# Fitting a nanobody to a STAS domain

A lysine projects from a strand of this target, a STAS domain-containing protein from Acidobacteriaceae. In the starting model, the nanobody met it with a salt bridge, a hydrogen bond and a tryptophan packed alongside. Every structure and effect described here came from computer prediction, with nothing measured.

Target: MLRITVDENPETVVIKLEGRVAGPWAVELGRLWEEKAPVVAKKKLAIDLRETTFADAGGMRVLKTIYSQTGAALLTGTPWTEYLAEEVARKNEQQTELEG

Starting nanobody: QVQLQESGGGLVQSGGSLRLSCAASRNIYQFNSMGWYRQAPGNQRELVASIRGNGAATYVDSVKGRFTISRDIAENTVYLQMNSLNPEDTAVYYCKGDLWLGDGTEDYWGKGTQVTVSS

Predicted structure:
């Protein structure tokens, strides 16, 4: 189960994720992002990962998409959430064929 | 205890290059943005370049094409590559980051590093 909370203010948006970013919940996060992306474009954005417990491949894809499109800050609180944030922020240069 | 520490300043001849580094004591993915400001004697501090987590960069018009901001998440460091320097670039250069704290952000500044370009 994943709880997604969007705290939207005039200058900031925080997307809080509690639980497992996986399966149908990852799909729901992706749909929410498609809806919110235009509104967030001129605001400071953070993804609050501090209460996450797991992310599958689909969840990672959605998080990486949000991060790459926005440069959102990734809020962490434990070694595991720091590891998760580092993986989300990791560039996929090997997959983008940066070889000459 | 958030710290930003600049290095790489110095004296260089006109047309030369320098690379500034800003090492952060926090993971740079926790900042909304990081950037470089400069202040020459008698002037206000002005934005030079800023970078967001996704690599999107913004530059003041006077440095476009000459300066490049970049970052290395693994090293928690932001760089400013300065090419084709001229005497008007002489200033103290400051690293700035706005760090997320709770539901808002707070600005942090480094101590600054002197860049002097001789004619």
């Amino acid at each position: 189960m994943l709880r997604i909370t969007v705290d939207e203010n005039p200058e900031t948006v925080v997307i809080k994720l509690e639980g497992r970013v996986a399966g149908p919940w990852a799909v729901e996060l992706g749909r929410l992002w498609e809806e919110k992306a235009p509104v967030v474009a001129k605001k400071k954005l953070a993804i609050d990962l501090r209460e996450t417990t797991f992310a599958d491949a689909g969840g990672m894809r959605v998080l990486k998409t949000i991060y790459s499109q926005t440069g959102a800050a990734l809020l962490t609180g434990t070694p595991w959430t720091e590891y998760l944030a580092e993986e989300v922020a990791r560039k996929n240069e090997q997959q983008t064929e940066l070889e000459g | 205890q958030v710290q930003l520490q600049e290095s790489g300043g110095g004296l260089v001849q006109s047309g030369g290059s320098l690379r500034l580094s800003c090492a952060a004591s926090r993971n740079i993915y926790q900042f909304n943005s990081m950037g470089w400001y400069r202040q020459a004697p008698g002037n206000q501090r002005e934005l030079v370049a800023s970078i967001r987590g996704n690599g999107a960069a913004t530059y003041v018009d006077s440095v476009k094409g000459r300066f490049t901001i970049s970052r290395d998440i693994a090293e928690n460091t932001v760089y400013l590559q300065m090419n084709s320097l001229n005497p008007e670039d002489t200033a103290v250069y400051y690293c700035k980051g706005d760090l997320w704290l709770g539901d808002g952000t707070e600005d942090y500044w480094g101590k600054g590093t002197q860049v002097t370009v001789s004619s």

Numbering is sequential along each chain, without an antibody scheme. Mutations always belong to the binder, and each design was built on the best design so far.

## N32R, G102S and D103E

In CDR1, Asn32 rested against the target's Lys44. In CDR3, Gly102 had no lasting contact, and Asp103 sat near the target's like-charged Asp7. When introduced together, these mutations were predicted to impair binding severely. No reliable pose emerged, though arginine beside Lys44 may have caused repulsion.

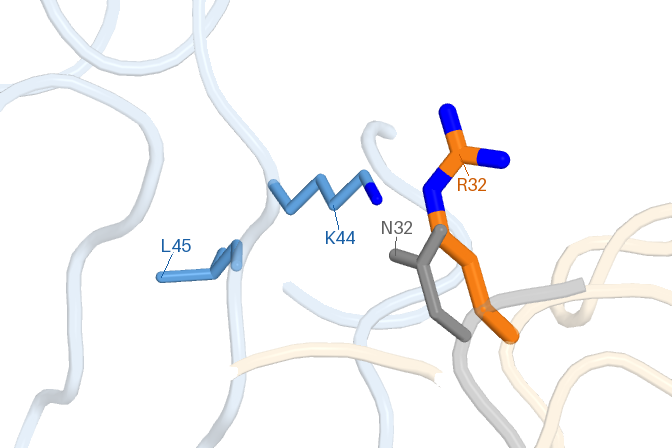
N32R beside the target's Lys44 and Leu45, with the old side chain gray, the new one orange and target residues blue. These views use one predicted model apiece and draw its polar contacts as dashes; the discussion ignores those that don't recur across predictions.

## Y29F, N54D and W100D

Tyr29 in CDR1 made a backbone hydrogen bond with the target's Leu74, and Asn54 in CDR2 bonded to the target's Ser68 backbone. Trp100 in CDR3 lay across the target's Thr12, Val14, Lys44, Leu45, Ala46, Ala73 and Leu75. With these mutations, the complex was predicted to be far less stable. The pose was uncertain, but aspartate seems ill suited to the tryptophan's largely nonpolar patch.

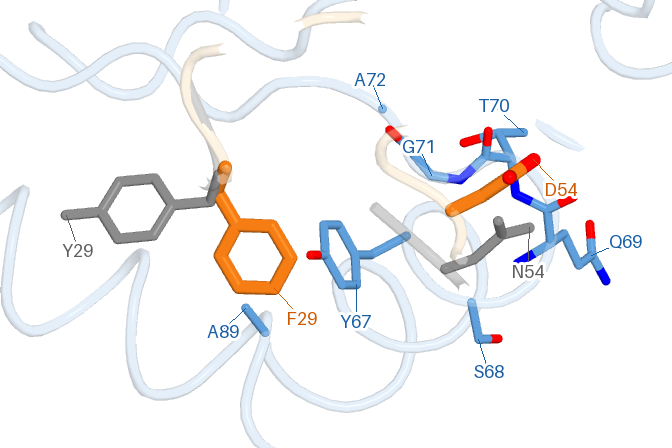
Y29F and N54D overlaid on the earlier pose, with target residues including Tyr67, Ser68 and Ala89.

## Q30Y, N54T and W100L

This design replaced CDR1's Gln30, which hydrogen-bonded to the target's Thr76, along with Asn54 and Trp100. The predicted effect on binding was a large reduction. Without a dependable pose, the cause remained unclear.

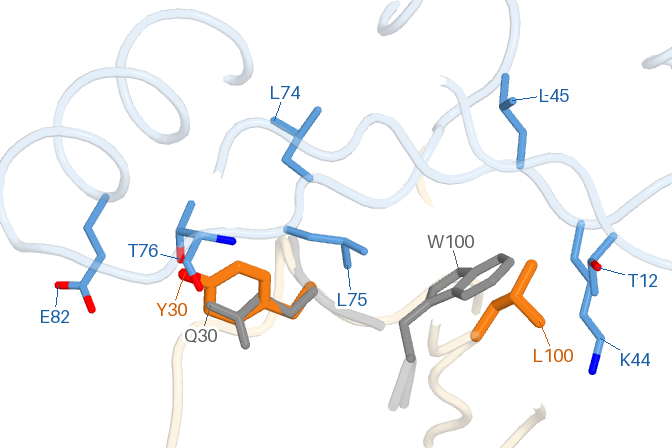
W100L and Q30Y overlaid on the earlier pose, near the target's Lys44, Leu75 and Thr76.

## Y29G

Besides its backbone bond, Tyr29 packed against the target's Leu74, Thr76 and Ala85. When introduced alone, Y29G had little effect on predicted binding. Glycine only grazed the target, while Gln30 switched its hydrogen bond from Thr76 to the Leu74 backbone. Either the ring contributed little or that new bond compensated.

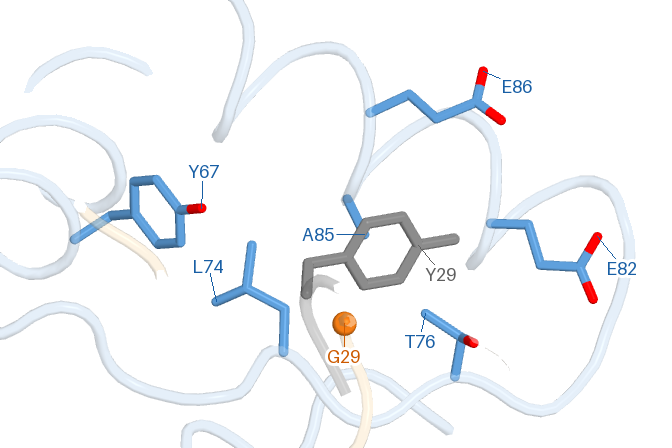
Y29G with the target's Leu74, Thr76 and Ala85.

## Y29L

The same tyrosine next became leucine. The complex was predicted to be much more stable, making this the best design so far. Leu29 kept the backbone bond and packed against the target's Leu74, Ala85, Glu86 and Ala89, while Gln30 gained contact with Leu75. A compact, branched side chain probably fitted between strand and helix better than tyrosine did.

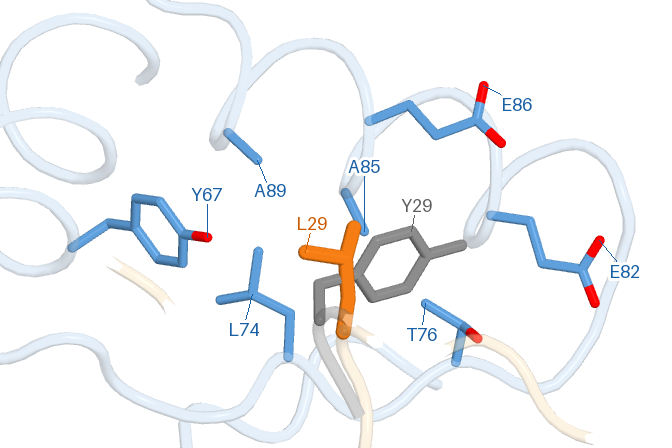
Y29L among the target's Leu74, Ala85, Glu86 and Ala89.

## N54Y

Asn54 bonded to the target's Ser68 backbone and touched Gly71. The predicted effect of N54Y, judged against the Leu29 design, was neutral, and it was set aside. Tyrosine packed against the target's Tyr67, Ser68, Ala89 and Lys91 and bonded to the Val88 backbone, apparently trading one set of contacts for another of similar worth.

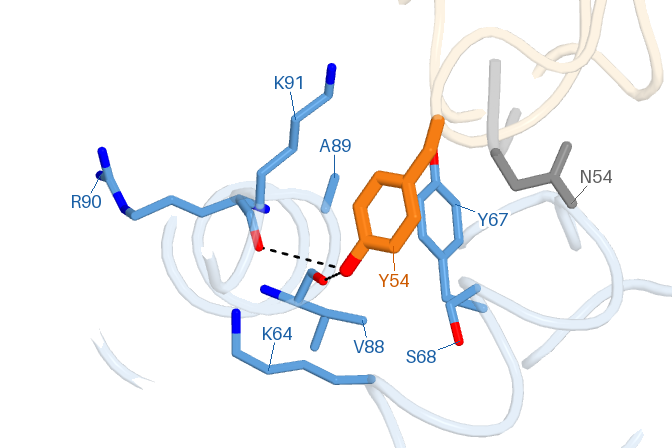
N54Y with the target's Tyr67, Ser68, Val88, Ala89 and Lys91.

## F31Y, R52I and G104P

Phe31, Arg52 and Gly104, one from each CDR, only brushed the target's Ala73, Thr70 and Thr12, respectively. Together, the mutations were predicted to impair binding greatly. The new residues added no contacts, and Asp103 lost a backbone bond it had been making to Thr12. Proline may have distorted CDR3, though it was not tested alone.

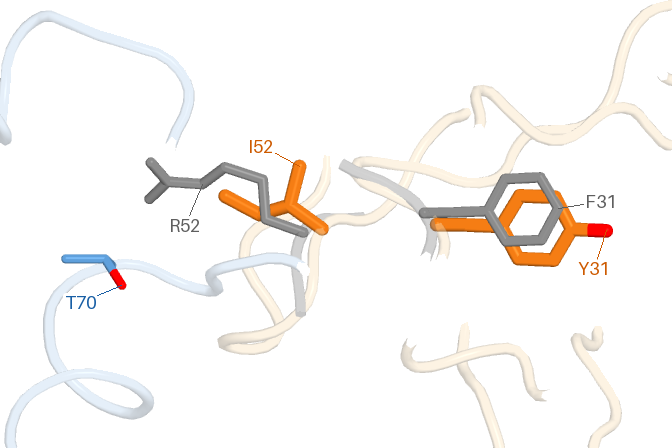
R52I and F31Y, shown with the target's Thr70.

## Q30T, G53V and D103T

Gln30 touched the target's Leu75 and Thr76, CDR2's Gly53 bonded through its backbone to Tyr67, and Asp103 lay near Asp7. The mutated complex was predicted to be far less stable. Val53 added packing on Tyr67 and Thr103 removed the charge clash, but Thr30 lost the Thr76 bond. That loss or crowding by valine may have outweighed any gains.

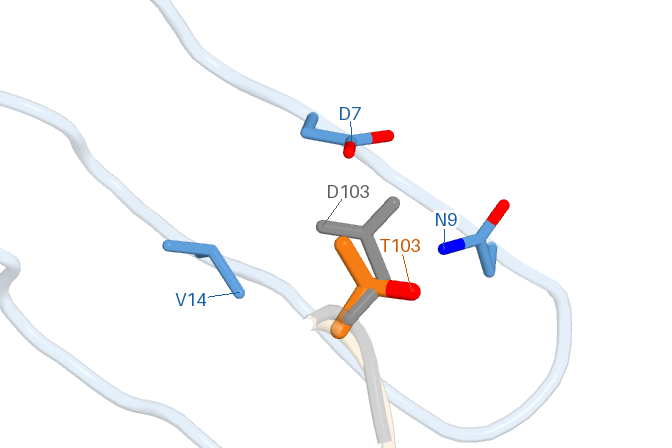
D103T near the target's Asp7, Asn9 and Val14.

## L29F, Q30R and S33G

These CDR1 mutations replaced Leu29 against the target's helix, Gln30 beside its Thr76, and Ser33, which had no consistent contact. The effect was a large reduction in predicted binding. Phe29 kept leucine's contacts, but Arg30 gave up the hydrogen bond and approached the target's Arg50, suggesting repulsion.

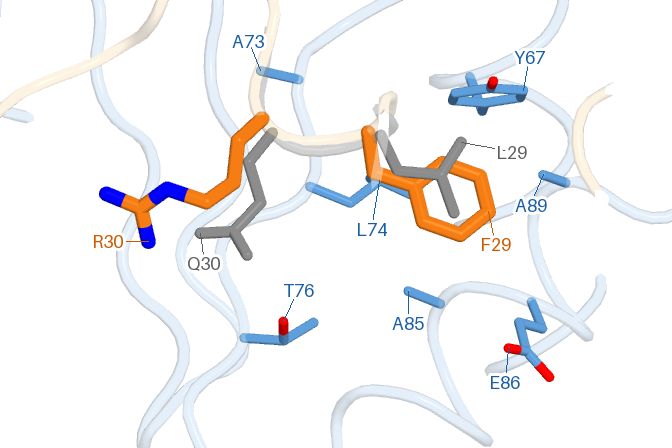
L29F and Q30R with the target's Leu74, Thr76, Ala85 and Glu86.

## N32Q, D98Y and W100Y

Asn32, Asp98 and Trp100 all met the target's Lys44, with Asp98 in CDR3 supplying the salt bridge. The mutations were predicted to weaken binding sharply. Gln32 still touched the lysine, but the salt bridge vanished and Tyr100 covered less surface than tryptophan. Both losses plausibly mattered.

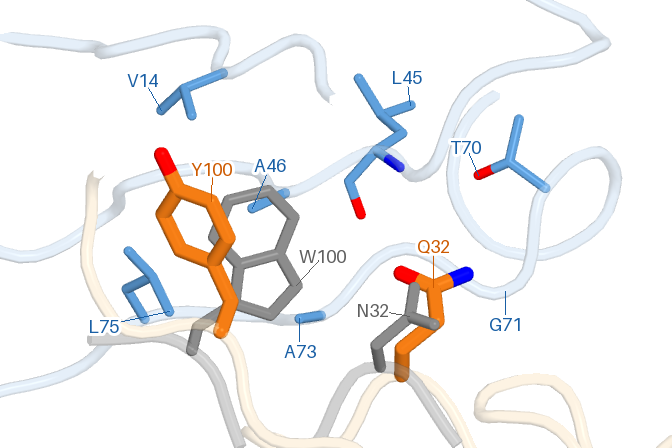
W100Y and N32Q with the target's Val14, Ala46, Ala73 and Leu75.

## L29Y, N32D and W100L

Here Leu29, by the target's Leu74, reverted to tyrosine, while Asn32 and Trp100 changed beside Lys44. The modelled complex was much less stable. Asp32 touched the lysine without forming a salt bridge, and Leu100 reached only Thr12, Ala46 and Ala73. Poorer packing at positions 29 and 100 was a likely cause.

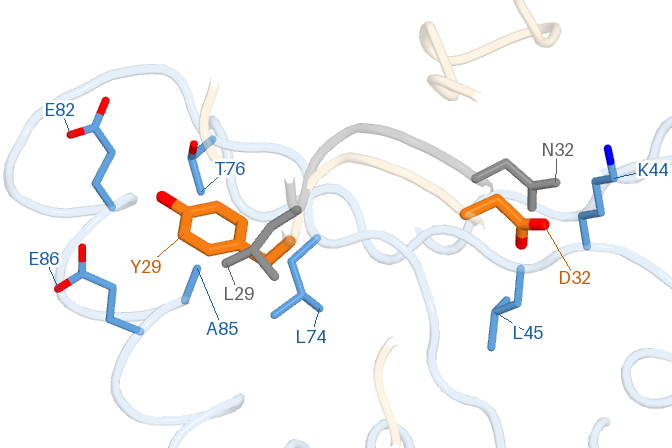
L29Y and N32D with the target's Lys44, Leu74, Thr76 and Ala85.

## L29F, Q30R and T105D

The earlier pair of CDR1 mutations returned with a replacement for CDR3's Thr105, which hydrogen-bonded to the target's Lys44. The predicted effect was a steep reduction in binding. No trustworthy pose was found, so the aspartate's role could not be judged.

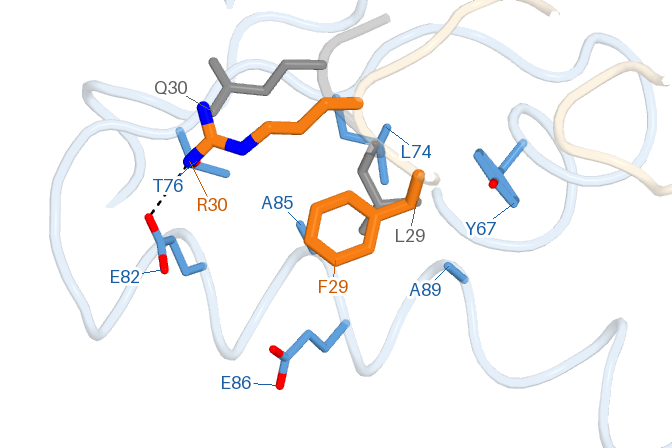
L29F and Q30R with target residues including Tyr67, Leu74 and Glu86.

## D98S

This mutation changed only Asp98, the salt-bridge partner of the target's Lys44. When introduced, it was predicted to impair binding. Serine, short and uncharged, scarcely reached the lysine, which suggests that the charge pairing was useful in itself.

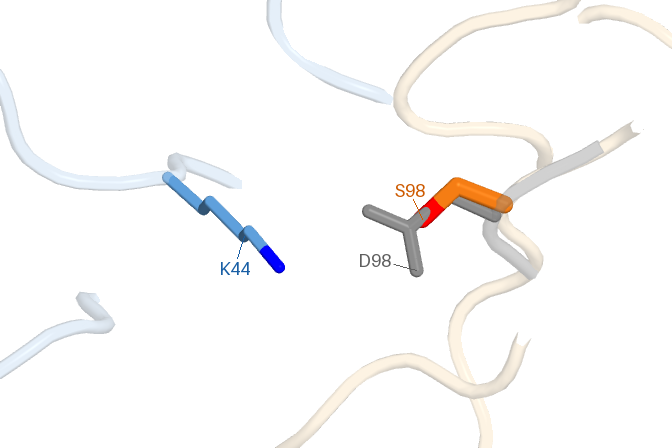
D98S beside the target's Lys44.

## G53A

Gly53 contacted the target's Tyr67 through a backbone hydrogen bond. With alanine, the complex was predicted to be about as stable as before, so glycine stayed. The bond survived and neighboring contacts shifted, suggesting room for a methyl group but little to gain from it.

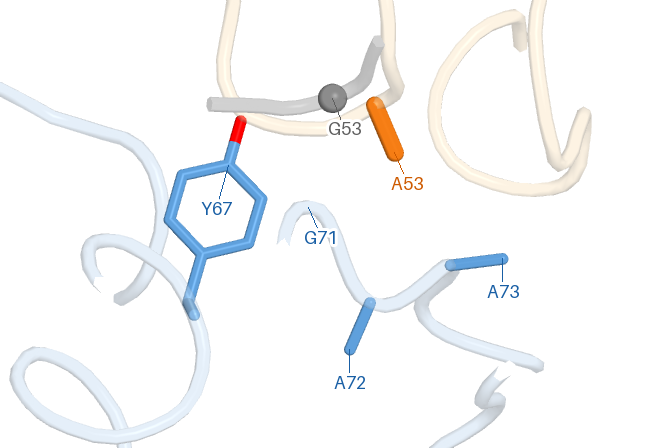
G53A near the target's Tyr67, Gly71, Ala72 and Ala73.

## L29A, Q30N and N54K

Leu29, Gln30 and Asn54 contacted the target's Leu74, Thr76 and Ser68, respectively. The effect of replacing them was a large drop in predicted binding. No convincing pose emerged, although losing leucine's packing may have contributed.

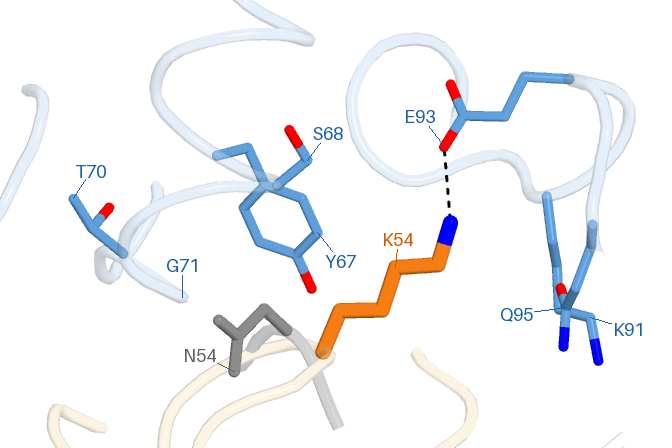
N54K with target residues including Tyr67, Ser68 and Lys91.

## Q30N

Gln30 packed against the target's Leu75 and bonded to Thr76. When introduced alone, Q30N improved predicted binding, and this became the best design so far. Asn30 gave up the packing but hydrogen-bonded to both Thr76 and the Leu74 backbone. The shorter amide seemed better placed along the strand's edge, a benefit that its companion mutations had presumably masked in the previous design.

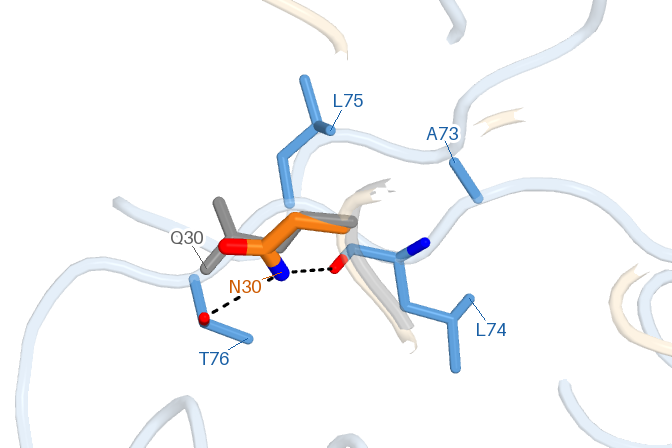
Q30N alongside the target's Ala73, Leu74, Leu75 and Thr76.

## N54Y, G55D and D103S

Asn54 bonded to the target's Ser68 backbone, neighboring Gly55 had no stable contact, and Asp103 still lay near Asp7. With these mutations, the complex was predicted to be more stable, and all were kept. Tyr54 made the same contacts as before, Asp55 made no lasting ones, and Ser103 preserved the Thr12 backbone bond without the charge clash. Since N54Y alone had been neutral earlier, relief of that repulsion is a plausible explanation, but D103S was never isolated.

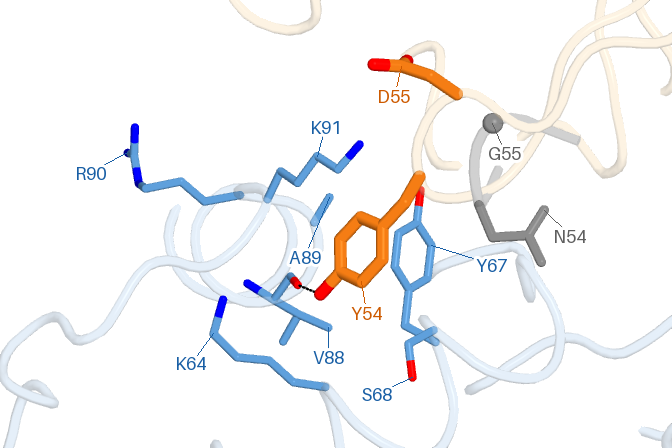
N54Y and G55D with the target's Tyr67, Ser68, Val88, Ala89 and Lys91.

## What this target wants

The best design overall carried Y29L, Q30N, N54Y, G55D and D103S. It had a confidently modelled interface and was predicted to bind far better than the starting nanobody.

Final nanobody: QVQLQESGGGLVQSGGSLRLSCAASRNILNFNSMGWYRQAPGNQRELVASIRGYDAATYVDSVKGRFTISRDIAENTVYLQMNSLNPEDTAVYYCKGDLWLGSGTEDYWGKGTQVTVSS

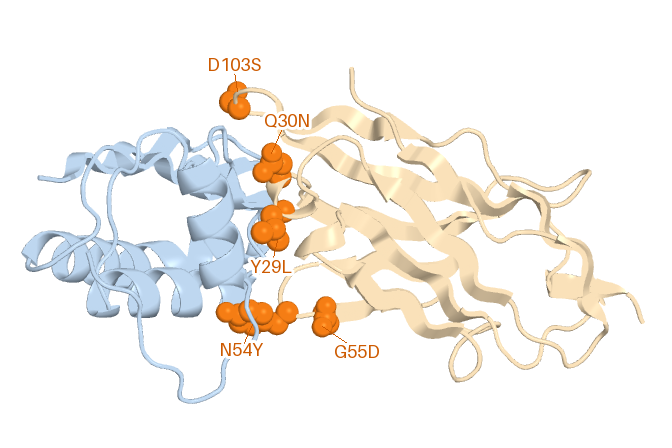
The final complex, with the target pale blue, the binder pale orange and mutated side chains as orange spheres.

The predictions favor leucine at binder position 29, between the target's Leu74 and the helix bearing Ala85 and Ala89, and a short amide at 30 to bond with Leu74 and Thr76. They also favor an acid at 98 to pair with the target's Lys44. Tryptophan at 100 covered the adjoining nonpolar patch best, and every design replacing it fared much worse, although always with other mutations present.

Binder position 53 accepted glycine or alanine, and 54 accepted asparagine or tyrosine. More tentatively, the predictions favor a small, neutral residue at 103 and argue against placing like charges together: an acid near the target's Asp7, or arginine near its Lys44 or Arg50.